User: The target is a DUF3105 domain-containing protein from Euzebya: MQFGSHLIGDAAPPVAYSSVPPTSGWHTSGAPPIGVHESPPGLSEPQQVATLEAGGVVITHGPLEESTRADLVEAVEARWADRTVVTPYAELSDGAVALTSWGALQHCTDVDLTAIEAFVATYAEPIESHG
The starting binder is: SYTDPNGVEFIGDGPPFMMKMLRAEQLAQSGESSGLSQEELEEQMEQAKQEAIQQAQQQNSEQSQRDIRQVRRQHRRFRRRLRRIFRRQ

Computed backbone of the complex, before any changes:
């Protein structure tokens, strides 16, 4: 686990992250991202880590068929909006999903809403704002 | 690193408190807990949580406050995982 601190502006982290996607380390300051962030290119790695540090789960995905993406987004909005982020992530293969929480990572080869629900139930808590 | 039976990988060396929780979980899943009940494991980890918080408080910094929040969150995660282990069918 990397200890992280807030980055200033768009500065690169001082140390490369220890996993792809990252599970800890340097992150953006201010309010952590929450909910659906599907506008390309998606959230940067420091933005993802900000959500993790605040207690959330990040659902990253590679390119998805539109109906699959819509089902995933709908699930996040309906069920997990207060404790997850969903975002595209260029490092992932077509159809792939990676689930992260602080210090934990699960790779999935496809969108499996049952597996995602299980991970969220265990690892996500309502995202806390920074004081 | 450690990968649990569900394929979840725990990344890095982690703080000592997190490693104690993962070790206790592994022993509970394998049945090697030496007869400790769920309540006894939770009591031991509650003590370890309080010690970790006390150490972080001695640093008295913004980073130490984030560390304390993370200790508490990881402890809640541990309790959820432990309950699932002891409720197995």
């Amino acid at each position: 686990m990397q200890f992280g601190s807030h980055l200033i502006g768009d500065a690169a982290p001082p140390v490369a992250y220890s996993s792809v996607p990252p599970t800890s380390g340097w992150h953006t300051s201010g309010a952590p991202p929450i909910g659906v962030h599907e506008s390309p290119p998606g959230l940067s790695e420091p933005q993802q880590v900000a959500t993790l540090e605040a207690g959330g789960v990040v659902i990253t995905h590679g390119p998805l068929e539109e109906s699959t993406r819509a089902d995933l987004v709908e699930a996040v909005e309906a069920r997990w909006a207060d404790r997850t982020v969903v975002t595209p992530y260029a490092e992932l293969s077509d159809g792939a999903v990676a689930l992260t929480s602080w210090g934990a990572l699960q790779h999935c080869t496809d969108v499996d809403l049952t597996a995602i629900e299980a991970f969220v139930a265990t690892y996500a808590e309502p995202i806390e704002s920074h004081g | 690193s450690y990968t649990d039976p569900n394929g979840v990988e725990f990344i890095g060396d982690g703080p000592p408190f997190m490693m104690k929780m993962l070790r206790a979980e592994q022993l509970a899943q394998s049945g090697e807990s030496s007869g400790l009940s769920q309540e006894e494991l939770e009591e031991q980890m509650e003590q370890a949580k309080q010690e970790a918080i006390q150490q972080a408080q001695q640093q008295n910094s913004e980073q130490s406050q984030r560390d304390i929040r993370q200790v508490r969150r990881q402890h809640r995660r541990f309790r959820r995982r432990l309950r699932r282990i002891f409720r197995r069918q």
Where do they meet?

Expert: A binder loop pairs backbones with the target's Gly103 and Leu105, while the binder's third helix lies across target Glu53, Trp102, Thr122, Tyr123 and Glu125. All structures and binding effects here are computed predictions, not measurements.

User: What does Asp4Leu do in the binder's loop?

Expert: Predicted affinity falls. Asp4 only grazes target Tyr123, and with leucine the complex cannot be placed reliably, so contacts offer little explanation.

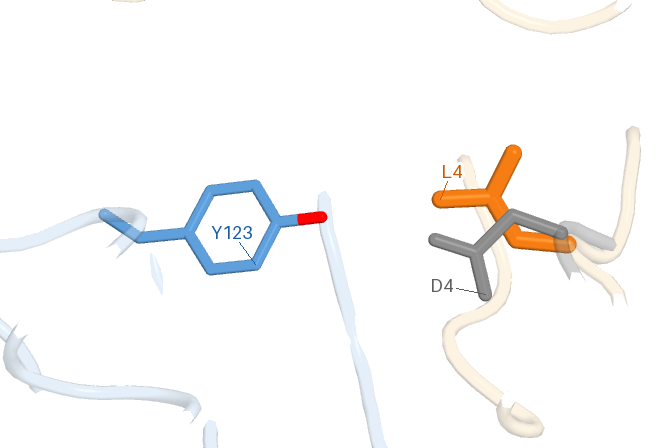
Asp4Leu near target Tyr123, with the old side chain gray, the new one orange and target residues blue. Dashes in these pictures mark polar contacts in a single prediction; only those that persist from model to model count as bonds in the text.

User: And Gly14Met in that loop, with Gln70Asn in the third helix?

Expert: Computed binding goes up sharply, making this the current lead. Gly14 brushes target Met1, whereas Met14 finds no lasting partner, and the shorter Asn70 loosens its packing on target Trp102. Binder Gln74 and Arg77 gain hydrogen bonds to the backbone of target Trp102 and Gly55, respectively. The helix may sit better, but neither mutation can be credited alone.

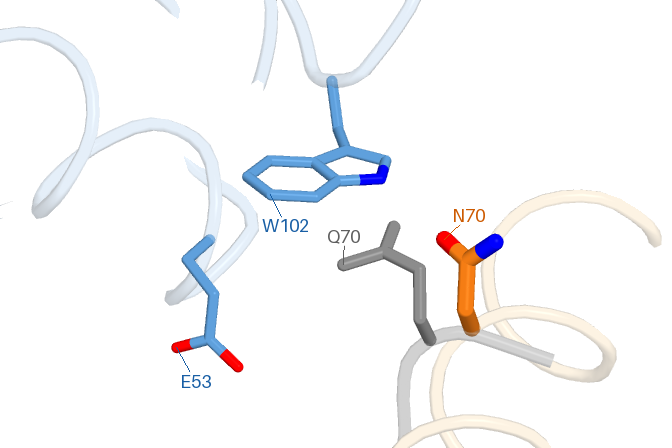
Gln70Asn beside target Glu53 and Trp102.

User: What about Ile11His in the loop?

Expert: It is predicted to bind more weakly than the current lead. Ile11 packs against target Ser18, Ser19, Thr23 and Leu105. Histidine keeps the backbone pairing with target Gly103 and hydrogen-bonds to Thr23, but leaves both serines. A branched, nonpolar side chain seems to fit better.

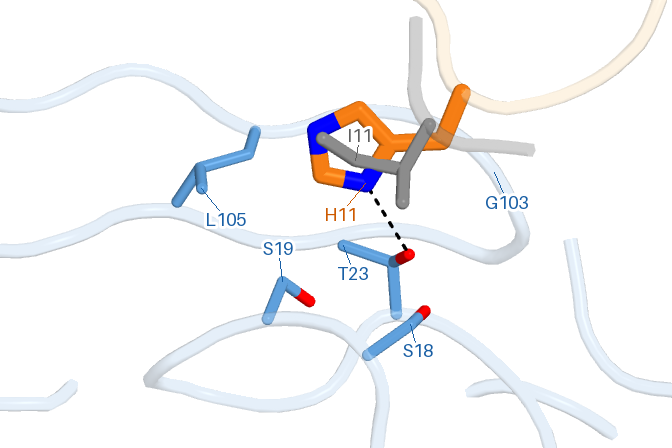
Ile11His among target Ser18, Ser19, Thr23, Gly103 and Leu105.

User: How does Gln74Arg fare in the third helix?

Expert: Predicted affinity falls steeply. Gln74 hydrogen-bonds to the backbone of target Trp102, while the arginine variant has no dependable pose. A long, charged side chain may be hard to accommodate there.

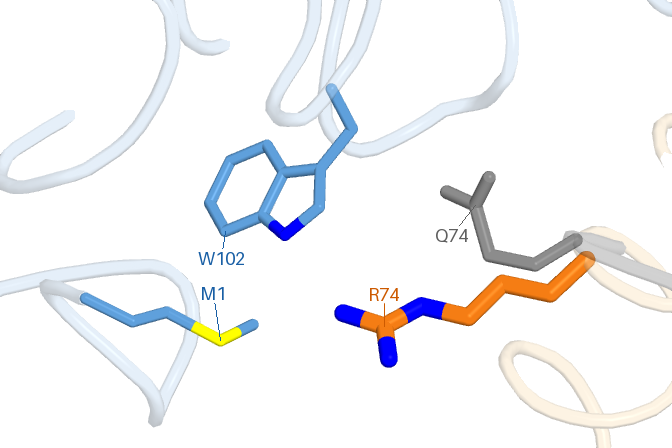
Gln74Arg with target Met1 and Trp102.

User: What of Lys49Met in the second helix, with Ser61Thr in the third?

Expert: The pair is expected to reduce affinity. Neither position holds a contact with the target before or after, though binder Ile11 loses its packing on target Ser18 and Thr23. Any effect is presumably indirect.

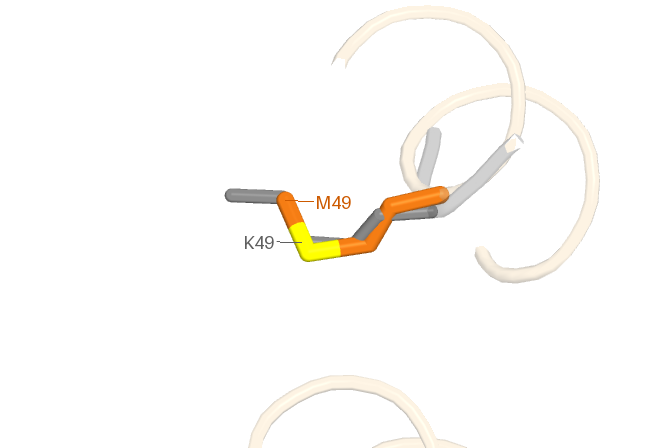
Lys49Met, with the old binder overlaid on the new pose and no target residue nearby.

User: And Ser61Thr alone?

Expert: Computed binding goes down, so the loss does not require Lys49Met. Thr61 stays clear of the target, and binder Ile11 loses the same packing. Threonine's branching suits helices poorly, which might contribute.

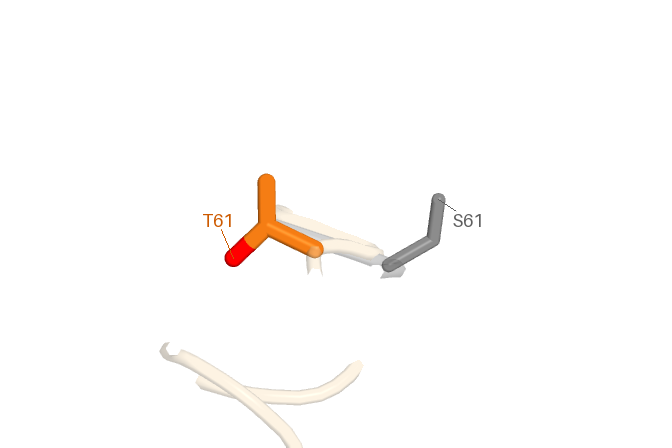
Ser61Thr, with the old binder overlaid on the new pose and no target residue nearby.

User: What happens with Asp4Asn?

Expert: The binder is predicted to bind far more weakly. Asp4 has no stable target contact in the current lead, yet its neutral counterpart leaves the pose uncertain. Since leucine also removes the charge, the carboxylate may matter, perhaps by supporting the loop's shape.

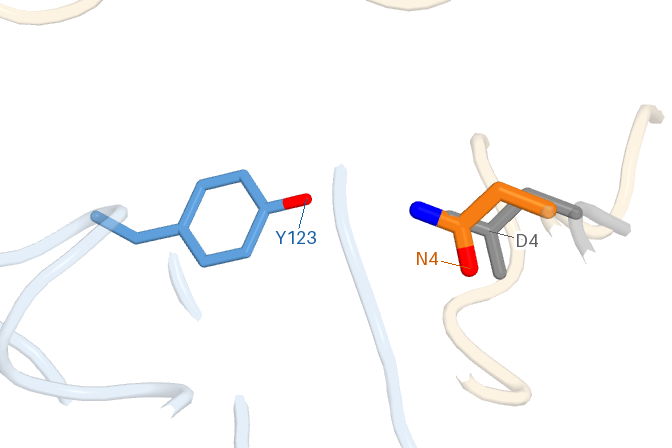
Asp4Asn near target Tyr123.

User: And Ser30Gln in the first helix?

Expert: Predicted affinity falls. Neither side chain engages the target. Binder Ile11 slips off target Thr23 and binder Arg81 loses its hydrogen bond to target Tyr123, but the link to position 30 is unclear.

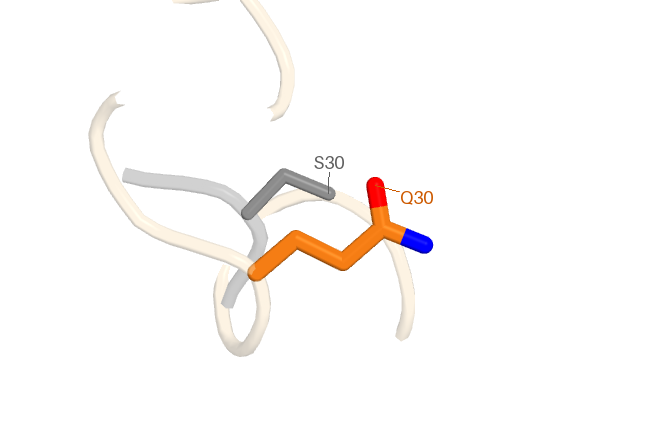
Ser30Gln, with no target residue close enough to show.

User: What does Gln74Ile do?

Expert: It is expected to enhance affinity, and it joins the current lead. Isoleucine gives up the hydrogen bond to target Trp102 and only skims that residue. The pose shifts: binder Phe10 packs on target Tyr123, Asp13 hydrogen-bonds to target Ser18, and Ile11 trades packing on target Thr23 and Leu105 for a backbone hydrogen bond to Thr23. A compact, uncharged side chain may allow a better seating that arginine does not.

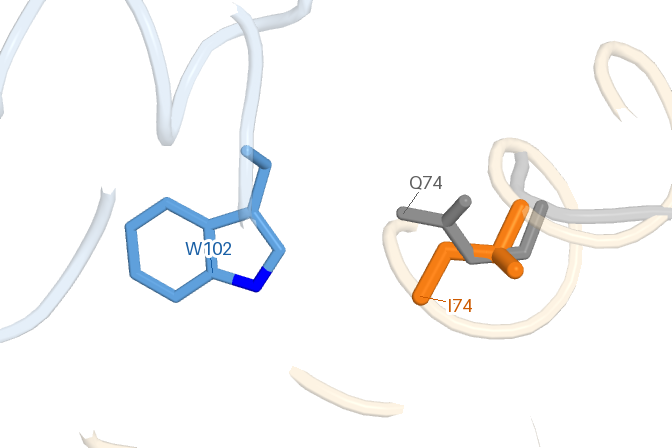
Gln74Ile beside target Trp102.

User: How about Arg76Lys in the third helix?

Expert: Computed binding goes down. Arg76 forms a salt bridge with target Glu125, which lysine hardly reaches. The charge is unchanged, so arginine's length and broad guanidinium group probably matter.

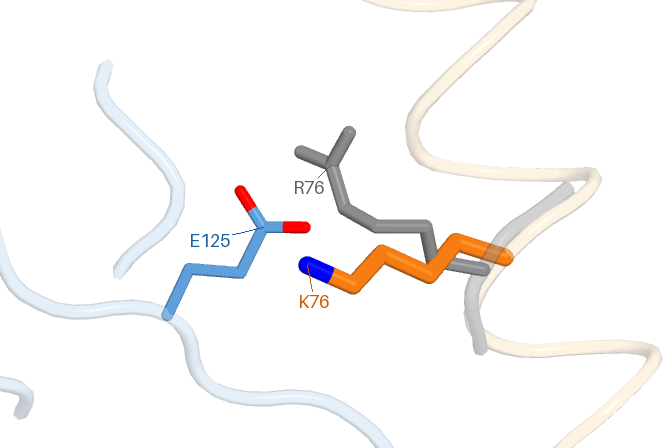
Arg76Lys beside target Glu125.

User: And Asn70Ile?

Expert: This variant is predicted to bind more tightly and becomes the current lead. By now Asn70 hydrogen-bonds to target Glu53 and packs on Trp102. Isoleucine keeps only the packing, while binder Arg66 gains a salt bridge to Glu53 and binder Arg73 loses one to target Glu125. A nonpolar side chain likely suits the tryptophan ring, leaving the glutamate to arginine.

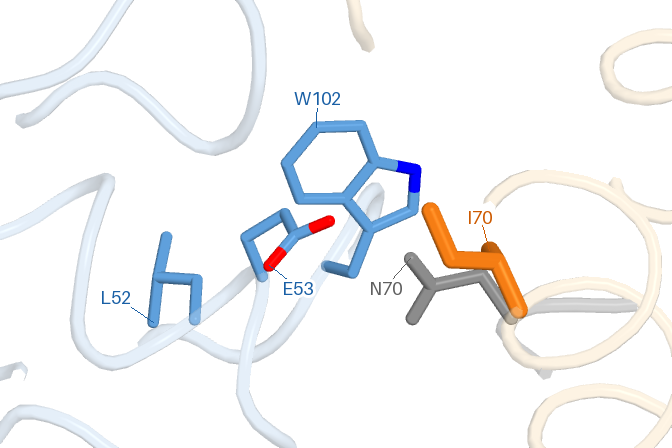
Asn70Ile with target Leu52, Glu53 and Trp102.

User: What does Met14His change?

Expert: Predicted affinity falls. Met14 now packs on target Trp102, as does histidine, but binder Ile11 and Asp13 lose their hold on target Ser18. The stiffer, more polar ring may displace the loop.

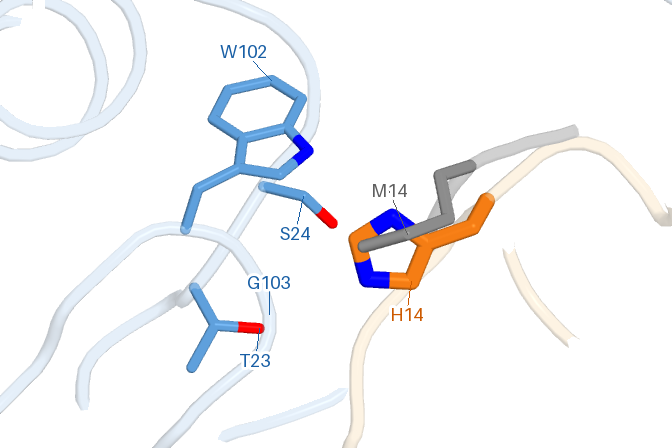
Met14His with target Thr23, Ser24, Trp102 and Gly103.

User: What about Glu9Leu in the loop?

Expert: Computed binding is about the same, so Glu9 stays. Both residues hydrogen-bond backbone to backbone with target Leu105. Leucine adds packing there without apparent benefit, suggesting that the main chain does the work.

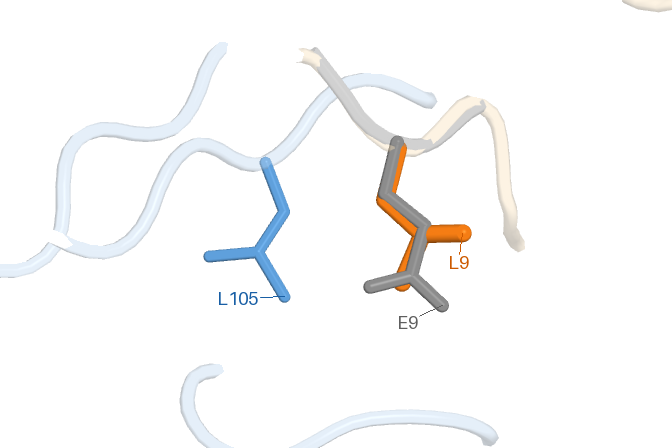
Glu9Leu beside target Leu105.

User: And Ile70Met?

Expert: Predicted affinity holds steady, and Ile70 remains. Methionine keeps the packing on target Trp102 and extends to Glu53, which binder Arg66 stops packing against. Binder Arg73 regains its salt bridge to target Glu125. Either nonpolar side chain seems to serve.

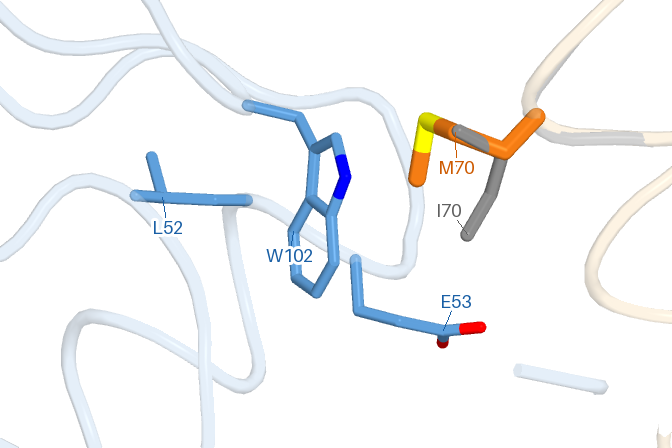
Ile70Met with target Leu52, Glu53 and Trp102.

User: How does Arg80His fare in the third helix?

Expert: It is expected to reduce affinity greatly. Arg80 hydrogen-bonds to the backbone of target Ala121 and Thr122 at a helix end, and forms a salt bridge with Glu125. Histidine keeps none of this, probably because it is shorter and mostly neutral.

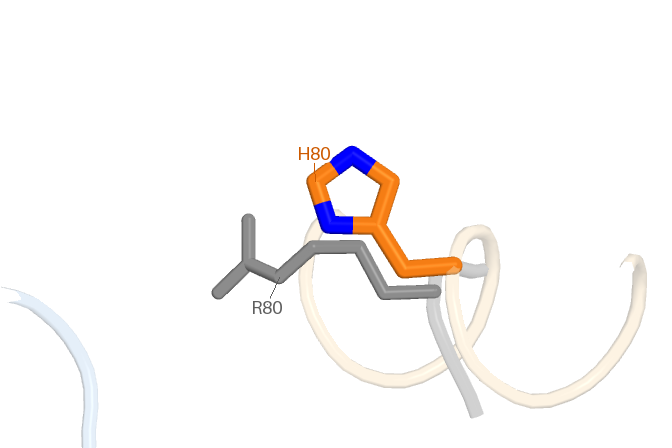
Arg80His, with the old binder overlaid on the new pose and no target residue nearby.

User: And Gly12Leu in the loop, with Arg77Lys in the third helix?

Expert: Computed binding goes down sharply, and no reliable pose emerges. Gly12 lies near target Ser18, Thr23 and Ser24, where leucine might crowd. Arg77 hydrogen-bonds to target Ser101 and the Trp102 backbone and packs on Tyr123, a network lysine may not match. Either mutation could be responsible.

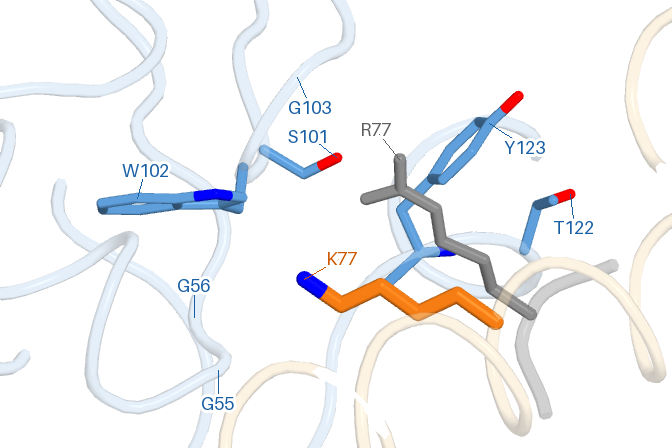
Arg77Lys among target Gly55, Ser101, Trp102, Thr122 and Tyr123.

User: Which design is best overall?

Expert: The one carrying Gly14Met, Gln70Ile (by way of asparagine) and Gln74Ile. It is predicted to bind far more tightly than the start, with a confidently modelled interface.

Its sequence is: SYTDPNGVEFIGDMPPFMMKMLRAEQLAQSGESSGLSQEELEEQMEQAKQEAIQQAQQQNSEQSQRDIRIVRRIHRRFRRRLRRIFRRQ

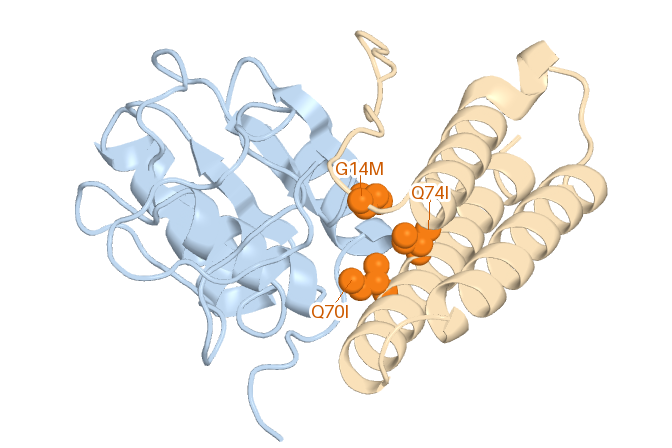
The final complex, with the target pale blue, the binder pale orange and side chains that differ from the start as orange spheres.

User: What does this target want from a binder?

Expert: The predictions favor a loop that pairs backbones with target Gly103 and Leu105 through binder positions 11 and 9. Isoleucine suits 11, while 9 accepts glutamate or leucine. Around these, binder Val8 and Phe10 pack on target Tyr123, and binder Asp13 hydrogen-bonds to target Ser18.

Near target Trp102, they favor nonpolar binder residues: methionine at 14, isoleucine or methionine at 70, and isoleucine at 74. Binder arginines supply the polar contacts, with 76 and 80 reaching target Glu125, 66 reaching Glu53, 69 and 73 reaching Glu128, and 77 reaching Ser101 and Trp102.

The predictions argue against shortening binder Arg76 or Arg80, placing histidine at 11 or 14 or arginine at 74, neutralizing Asp4, and combining Gly12Leu with Arg77Lys. Even binder positions away from the target, such as 30 and 61, can lower predicted affinity when changed.